Target, the glutaredoxin domain-containing protein of Intestinibaculum porci: MKKLFVVLMLILSGCAKQKVTHIDVYYLTTCGACHALKSELTRYQKKHSALYVNYYDLDDETSLKRYTKLMKQLNVNENKTPLIVAKGSFVKIGYRAQDRQVLGKALATAMKGQVFHDQRFYLDPNAKKNTKTKG

Starting binder: NPNKSEKEFEESKRENRELLREMEEERKAAGLSPEEEREEREEEREMAKTVVRDAKIKLAALDEMPMSPERKRRRRAQFKAAIEVFGELV

Structure prediction before any mutation:
Amino acid sequence: MKKLFVVLMLILSGCAKQKVTHIDVYYLTTCGACHALKSELTRYQKKHSALYVNYYDLDDETSLKRYTKLMKQLNVNENKTPLIVAKGSFVKIGYRAQDRQVLGKALATAMKGQVFHDQRFYLDPNAKKNTKTKG
Amino acid sequence: NPNKSEKEFEESKRENRELLREMEEERKAAGLSPEEEREEREEEREMAKTVVRDAKIKLAALDEMPMSPERKRRRRAQFKAAIEVFGELV
Repeated sequence: MKKLFVVLMLILSGCAKQKVTHIDVYYLTTCGACHALKSELTRYQKKHSALYVNYYDLDDETSLKRYTKLMKQLNVNENKTPLIVAKGSFVKIGYRAQDRQVLGKALATAMKGQVFHDQRFYLDPNAKKNTKTKG
Repeated sequence: NPNKSEKEFEESKRENRELLREMEEERKAAGLSPEEEREEREEEREMAKTVVRDAKIKLAALDEMPMSPERKRRRRAQFKAAIEVFGELV
């Protein structure tokens, strides 16, 4: 029994790695929608410890450049915050209180490594780089 | 241009008030218990305190931030608007 247990633990460690999902949030500290989003993401993270959120303050010049590049790739001419990027899954521009439930579905989909399709969301403009490598 | 700054300020206030209206409408539609509603209003008040504090800090430091004069004008209007609108909830 002890030998079987050790072998089982090694197999699980080598075959079933915990998948970590990162999302990027571009925000402004005066953006109420951004704070509402942060509250919702904090609640979601308590239930889903494998979700990591990277926050980028647009008052920082490097973060603003990254944001601007992404908005250009999406062909969007708005300065709208927050911008939520789940690489390979979805992009959300803006956040409204009524988005709470659909955001939860989008996050769950992204955590499965899947593309989320919804009319309120955009496709990740960089996802094609990942589809060739099955990732 | 003072007229441009004033228009950006008013627009920012309108956007903030629209967000708060949407949050109230969603809260009403959720059918929350009195306790749940009280908890969400407290969360909203704490969010407002954070917005006001951060806006005041950034407004005071704005002239020294590495951004264009046009961007500083827009951010000043936004900081002032956030302080006014979210300050009403504090």

Every structure and outcome here is a computed prediction, not a laboratory measurement.

## Trial 1

A colleague expects E8D to weaken binding. Do the predictions agree?

Prediction: No, binding is comparable, and the starting binder remains the working design. Neither Glu8 nor the shorter Asp, in the binder's first helix, makes steady contact with the target.

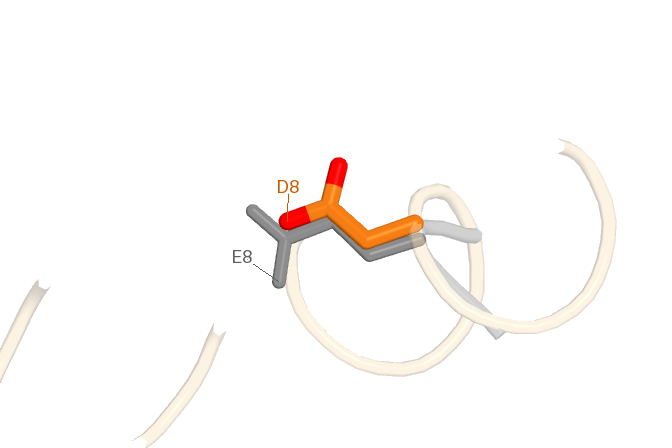
E8D, with the old side chain gray and the new one orange; target residues, blue in the close-ups, are too distant to appear. Only one of the repeated predictions is pictured each time, with dashes for its possible hydrogen bonds; the text goes by what most predictions agree on, which may be fewer bonds.

## Trial 2

Does R71M improve predicted affinity?

Prediction: No, it is about equal, so Arg71 stays. From the third helix, it pairs with target Asp59, hydrogen-bonds to the target's Leu58 backbone and touches its Leu64. Met gives all this up, suggesting these contacts are dispensable.

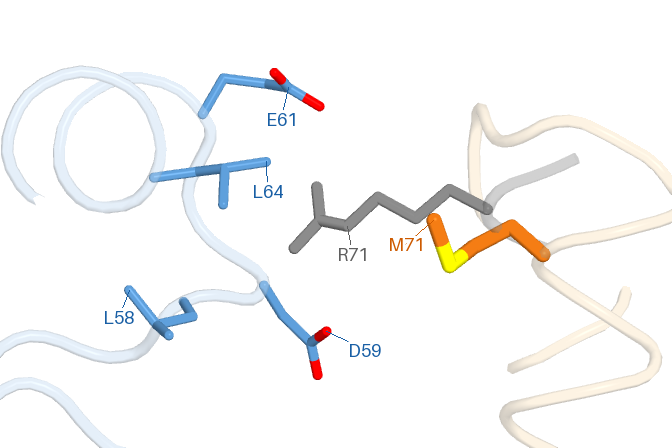
R71M beside target Leu58, Asp59, Glu61 and Leu64.

## Trial 3

Should I worry that F79W might wreck binding?

Prediction: No, it seems to leave binding alone, and is not kept. Like Phe79 in the third helix, Trp rests against target Thr30. It adds a hydrogen bond to target Thr29, with no evident benefit.

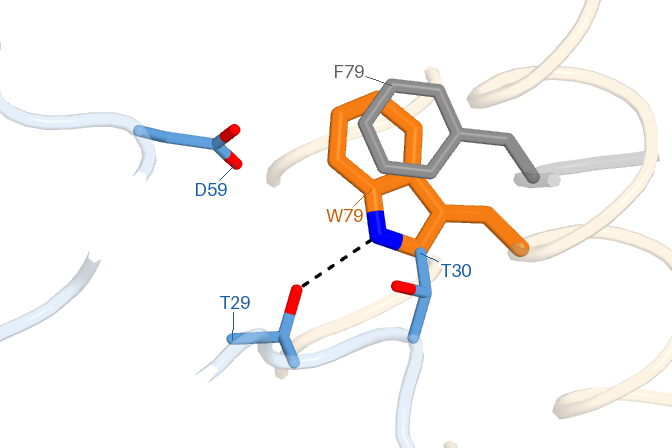
F79W beside target Thr29, Thr30 and Asp59.

## Trial 4

True or false: E22D would outperform the working design.

Prediction: False, they would tie, so Glu22 stays. Both acids form a salt bridge from the first helix to target Arg96. Asp trades packing against that arginine for packing and a hydrogen bond with target Gln98, apparently an even exchange.

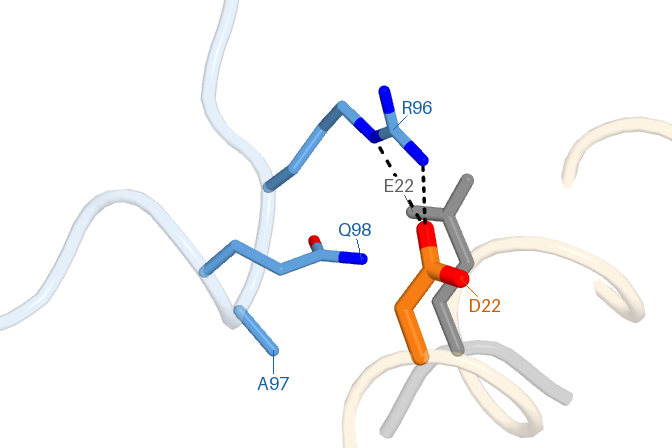
E22D beside target Arg96, Ala97 and Gln98.

## Trial 5

Is my colleague right to expect poorer binding from A82Y?

Prediction: Yes, and it is dropped. Ala82, in the third helix, sits against target Thr30. The Tyr variant cannot be placed reliably on the target, perhaps because the ring needs more room than this spot offers.

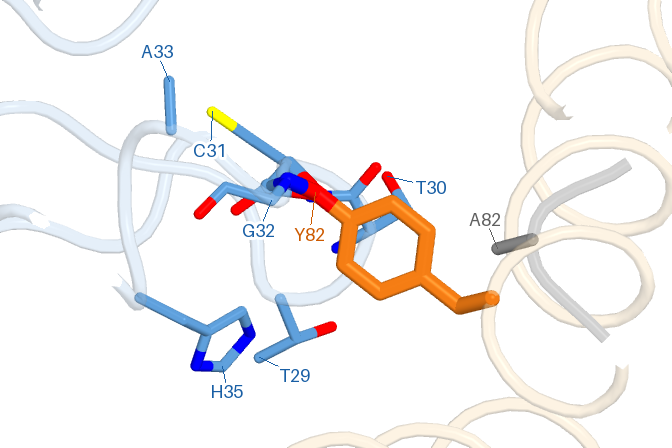
A82Y near target Thr29, Thr30, Gly32 and His35.

## Trial 6

Does K58L raise modelled affinity?

Prediction: No, it lowers it, so Lys58 stays. This second-helix lysine forms salt bridges with target Asp57 and Asp59 and a hydrogen bond with target Thr29. Leu can do neither, which may explain why its binding arrangement is uncertain.

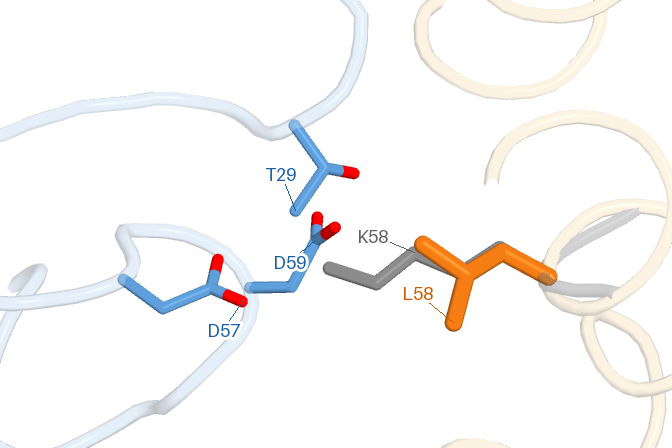
K58L overlaid on the earlier pose, beside target Thr29, Asp57 and Asp59.

## Trial 7

Could E40M/F79K/A82L spoil binding?

Prediction: Yes, binding worsens, and the set is discarded. Met removes the second-helix charge that pairs Glu40 with target Arg100, while the other replacements alter residues lying against target Thr30. No dependable pose emerges, and this trial cannot apportion blame.

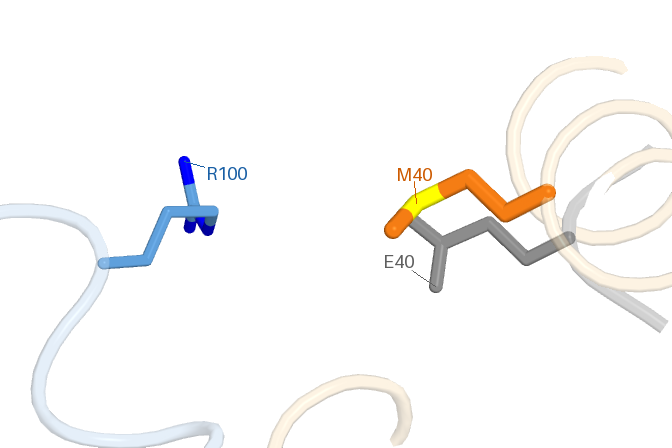
E40M beside target Arg100.

## Trial 8

True or false: N16P/E43D/R71K would beat the working design.

Prediction: False, it would underperform, and is set aside. Binder Asn16 grazes target Thr30, binder Glu43 pairs with target Arg43, and binder Arg71 with target Asp59. The variant's placement is unclear. Proline may disturb the first helix, but it is not tested alone.

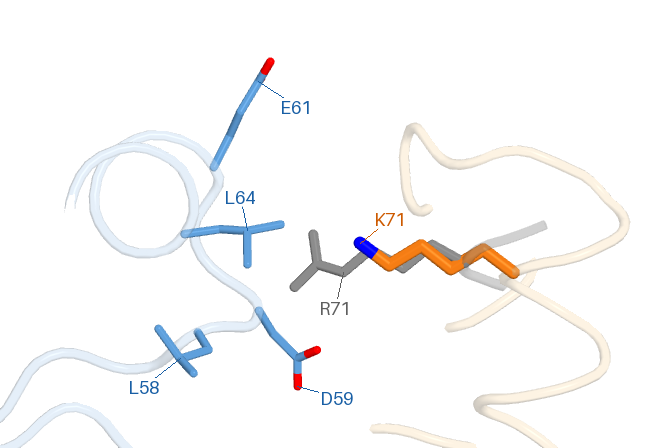
R71K beside target Leu58, Asp59, Glu61 and Leu64.

## Trial 9

My colleague thinks L19F/D54F/K58L binds more poorly. Is that the forecast?

Prediction: Yes, and it is rejected. Rings replace Leu19, which lies against target Gly32 and Ala33, and Asp54, which brushes target Thr29. The complex is too uncertain to interpret, though K58L is already unfavorable by itself.

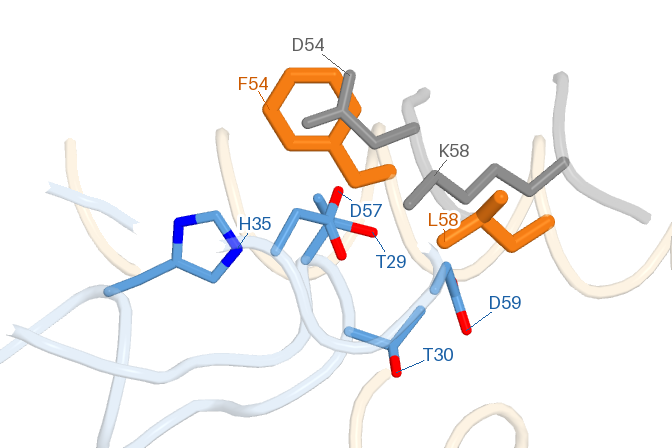
K58L and D54F near target Thr29, His35, Asp57 and Asp59.

## Trial 10

Does R75K give better computed affinity?

Prediction: No, poorer, so Arg75 stays. From the third helix it touches the target's Leu28, hydrogen-bonds to its Thr30 and pairs with its Asp59. Lys keeps the charge yet yields no convincing pose, suggesting that arginine's reach and broad, hydrogen-bonding tip matter.

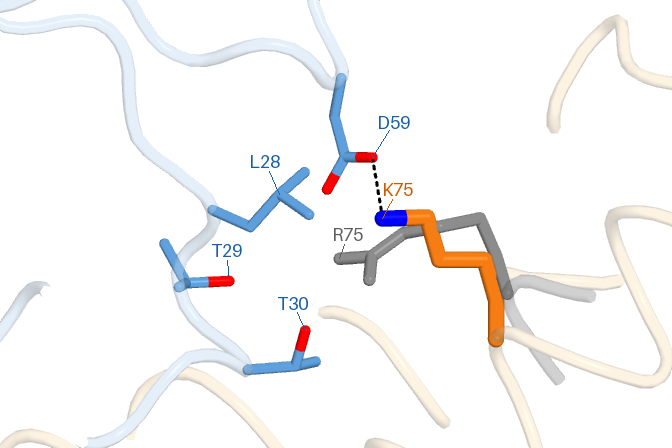
R75K beside target Leu28, Thr29, Thr30 and Asp59.

## Trial 11

Is L19W/R75Y/A82F cause for concern?

Prediction: Yes, binding weakens, and the working design stands. The replacements put large rings where the binder meets target Gly32, Ala33 and Thr30, and remove Arg75's charge from beside target Asp59. The pose is unresolved; crowding, lost charge or both could be responsible.

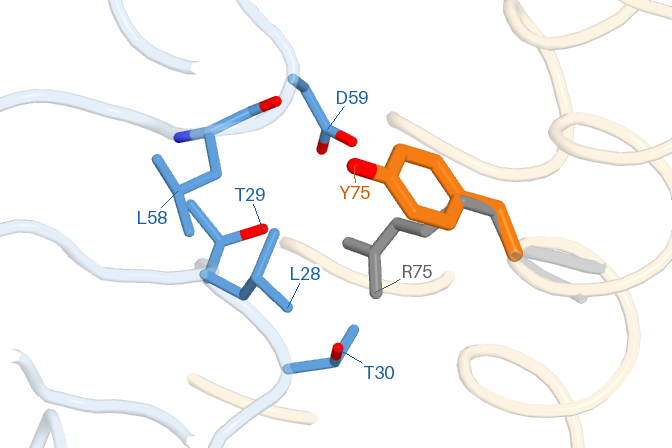
R75Y overlaid on the earlier pose, near target Leu28, Thr30 and Asp59.

## Trial 12

True or false: M65F would outdo the working design.

Prediction: True, by a large margin, and it becomes the working design. Met65, in a binder loop, has no steady target contact, whereas Phe packs against target Asp59. Target Arg100 switches partners from binder Glu40 to Glu26, and binder Glu43 loses its salt bridge to target Arg43. The ring may steady the loop, but these contacts hardly explain so large a gain.

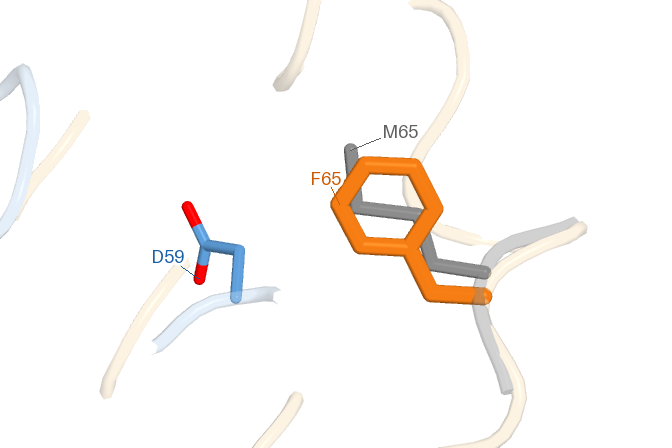
M65F beside target Asp59.

## Trial 13

A colleague expects F79K to bind less well. Do the predictions concur?

Prediction: Yes, far less well, so Phe79 stays. Lys removes the ring covering target Thr30, and the binder no longer settles into a credible position. Since Trp is tolerated, this site seems to favor a broad, largely nonpolar side chain.

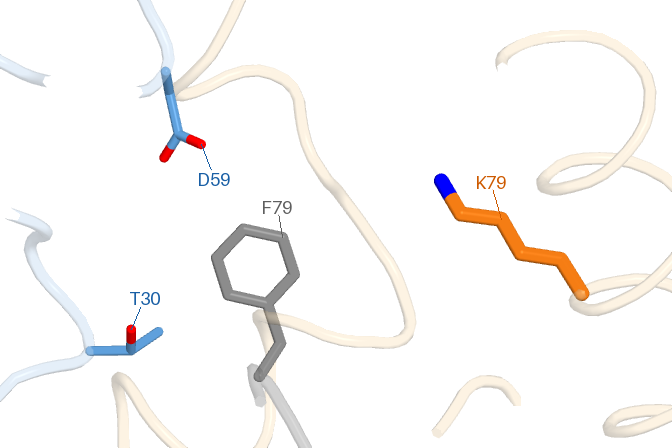
F79K overlaid on the earlier pose, beside target Thr30 and Asp59.

## Trial 14

Does D54L strengthen predicted binding?

Prediction: No, it weakens it, and is not kept. Asp54, in the second helix, only skims target Thr29, while Leu packs against it. Closer contact is evidently not enough; this spot may prefer a polar side chain.

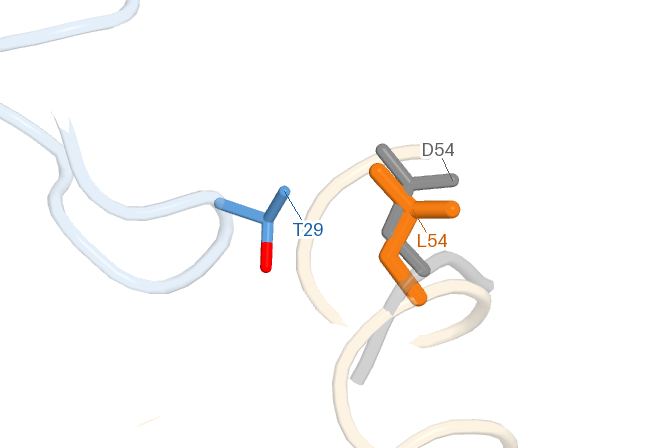
D54L beside target Thr29.

## Trial 15

Should I fear that R75L/F79M/F86H will harm binding?

Prediction: Yes, it worsens greatly, and the set is dropped. These third-helix replacements remove Arg75's bonding to target Thr30 and Asp59, take Phe79's ring off that threonine, and alter Phe86, which grazes target Thr30 and Gly32. No trustworthy pose remains, and their separate effects are unknown.

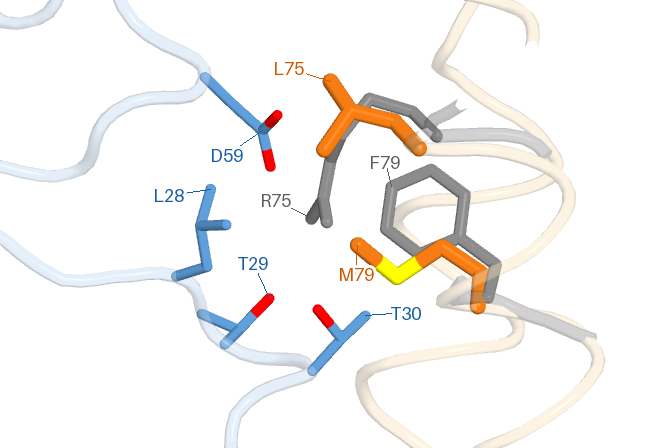
R75L and F79M overlaid on the earlier pose, beside target Leu28, Thr29, Thr30 and Asp59.

## Trial 16

True or false: V51A would surpass the working design.

Prediction: True, and it is carried forward. Both Val and Ala touch target His35 from the second helix. The smaller residue may let the binder settle differently: its Leu19, Met23 and Glu26 gain packing on target Ala36, Ala97 and Gln98, respectively, although Glu26 loses its salt bridge to target Arg100.

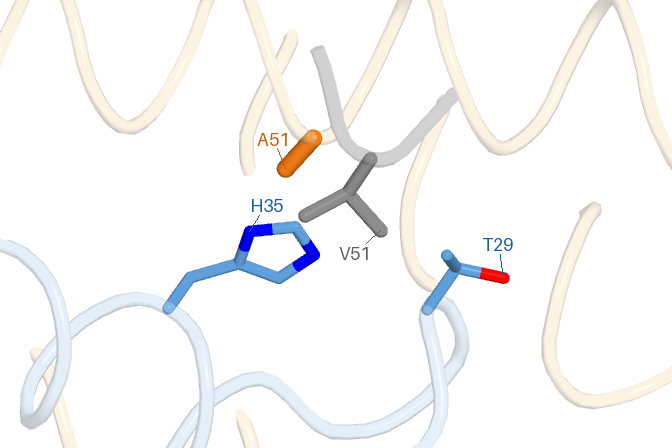
V51A beside target Thr29 and His35.

## Trial 17

Would L19I bind more poorly, as my colleague suspects?

Prediction: No, it binds more strongly and joins the working design. In the first helix, Ile keeps Leu's contacts with target Gly32 and Ala33 but loses the one with target Ala36. Its branching may suit this small-residue surface, though the contacts do not explain the gain.

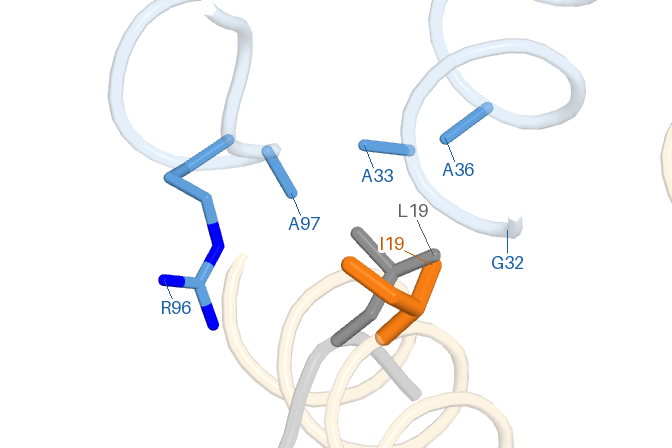
L19I beside target Gly32, Ala33, Ala36 and Arg96.

## Trial 18

Does D54E/A55S/I57T give better modelled affinity?

Prediction: Yes, and all three second-helix replacements are kept. The longer Glu54 packs against target Thr29 and forms a salt bridge with target Lys38. Ser55 brushes that threonine, while Thr57, like Ile before it, makes no steady contact. The new charge pair is a plausible contributor, but no variant isolates it.

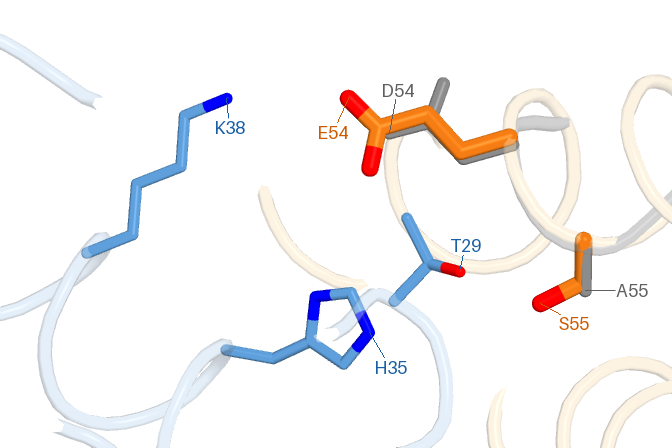
D54E and A55S beside target Thr29, His35 and Lys38.

## Trial 19

Should I worry that I19F might undermine binding?

Prediction: Yes, it worsens greatly, so Ile19 stays. Phe keeps the contacts with target Gly32 and Ala33 and also reaches target Ala36 and Arg96. However, binder Glu43 and Met47 lose packing on target Thr42 and Ser39, respectively, suggesting that the ring wedges the binder out of its better fit.

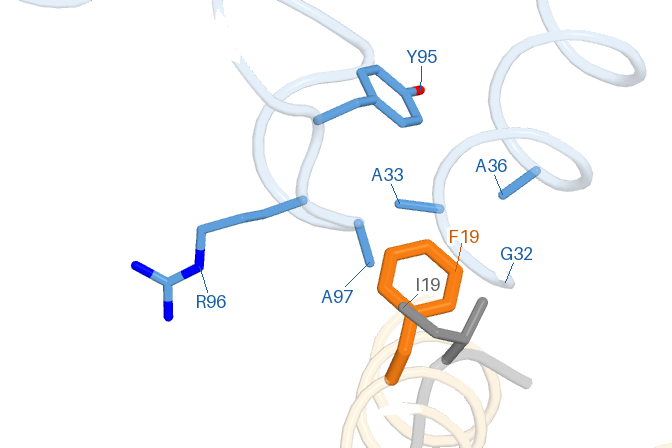
I19F beside target Gly32, Ala33, Ala36 and Arg96.

## What the predictions favor

The best design overall carries L19I/V51A/D54E/A55S/I57T/M65F and is predicted to bind far better than the starting binder, with a confidently modelled interface.

Final binder: NPNKSEKEFEESKRENREILREMEEERKAAGLSPEEEREEREEEREMAKTAVRESKTKLAALDEFPMSPERKRRRRAQFKAAIEVFGELV

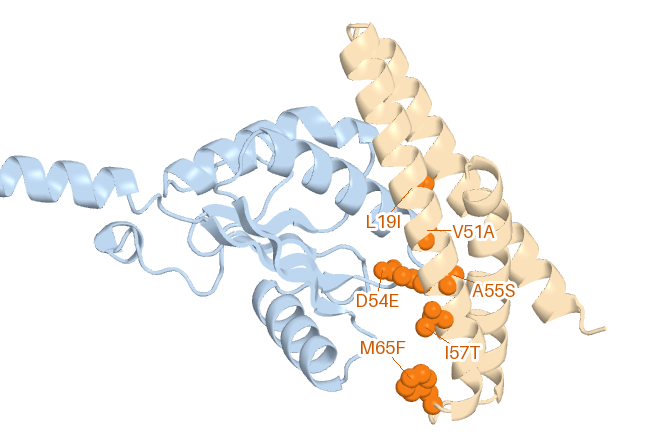
The final complex, with the target pale blue, the binder pale orange and the changed side chains as orange spheres.

Against the target helix bearing Gly32, Ala33 and His35, the predictions favor compact nonpolar residues: Ile at binder position 19 and Ala at 51, with binder Met23, Met47 and Phe86 packing nearby. Beside target Thr30, they favor an aromatic ring at 79 and Ala over Tyr at 82. Phe at loop position 65 brings the standout predicted gain, although it has no steady target contact in the final model.

Complementary charges surround this core. Binder Lys58 and Arg75 serve the target's acidic Asp57 and Asp59 patch, whereas binder Arg71 appears dispensable. Binder Glu22, Glu40, Glu43 and Glu54 pair with target Arg96, Arg100, Lys46 and Lys38, respectively, though not all of these pairings are tested individually.

The predictions argue against bulky rings at binder positions 19 and 82, Leu at 54 or 58, and Lys at 75 or 79. Extra contacts alone are a poor guide: this target appears to reward side chains whose size and polarity match the surface they face.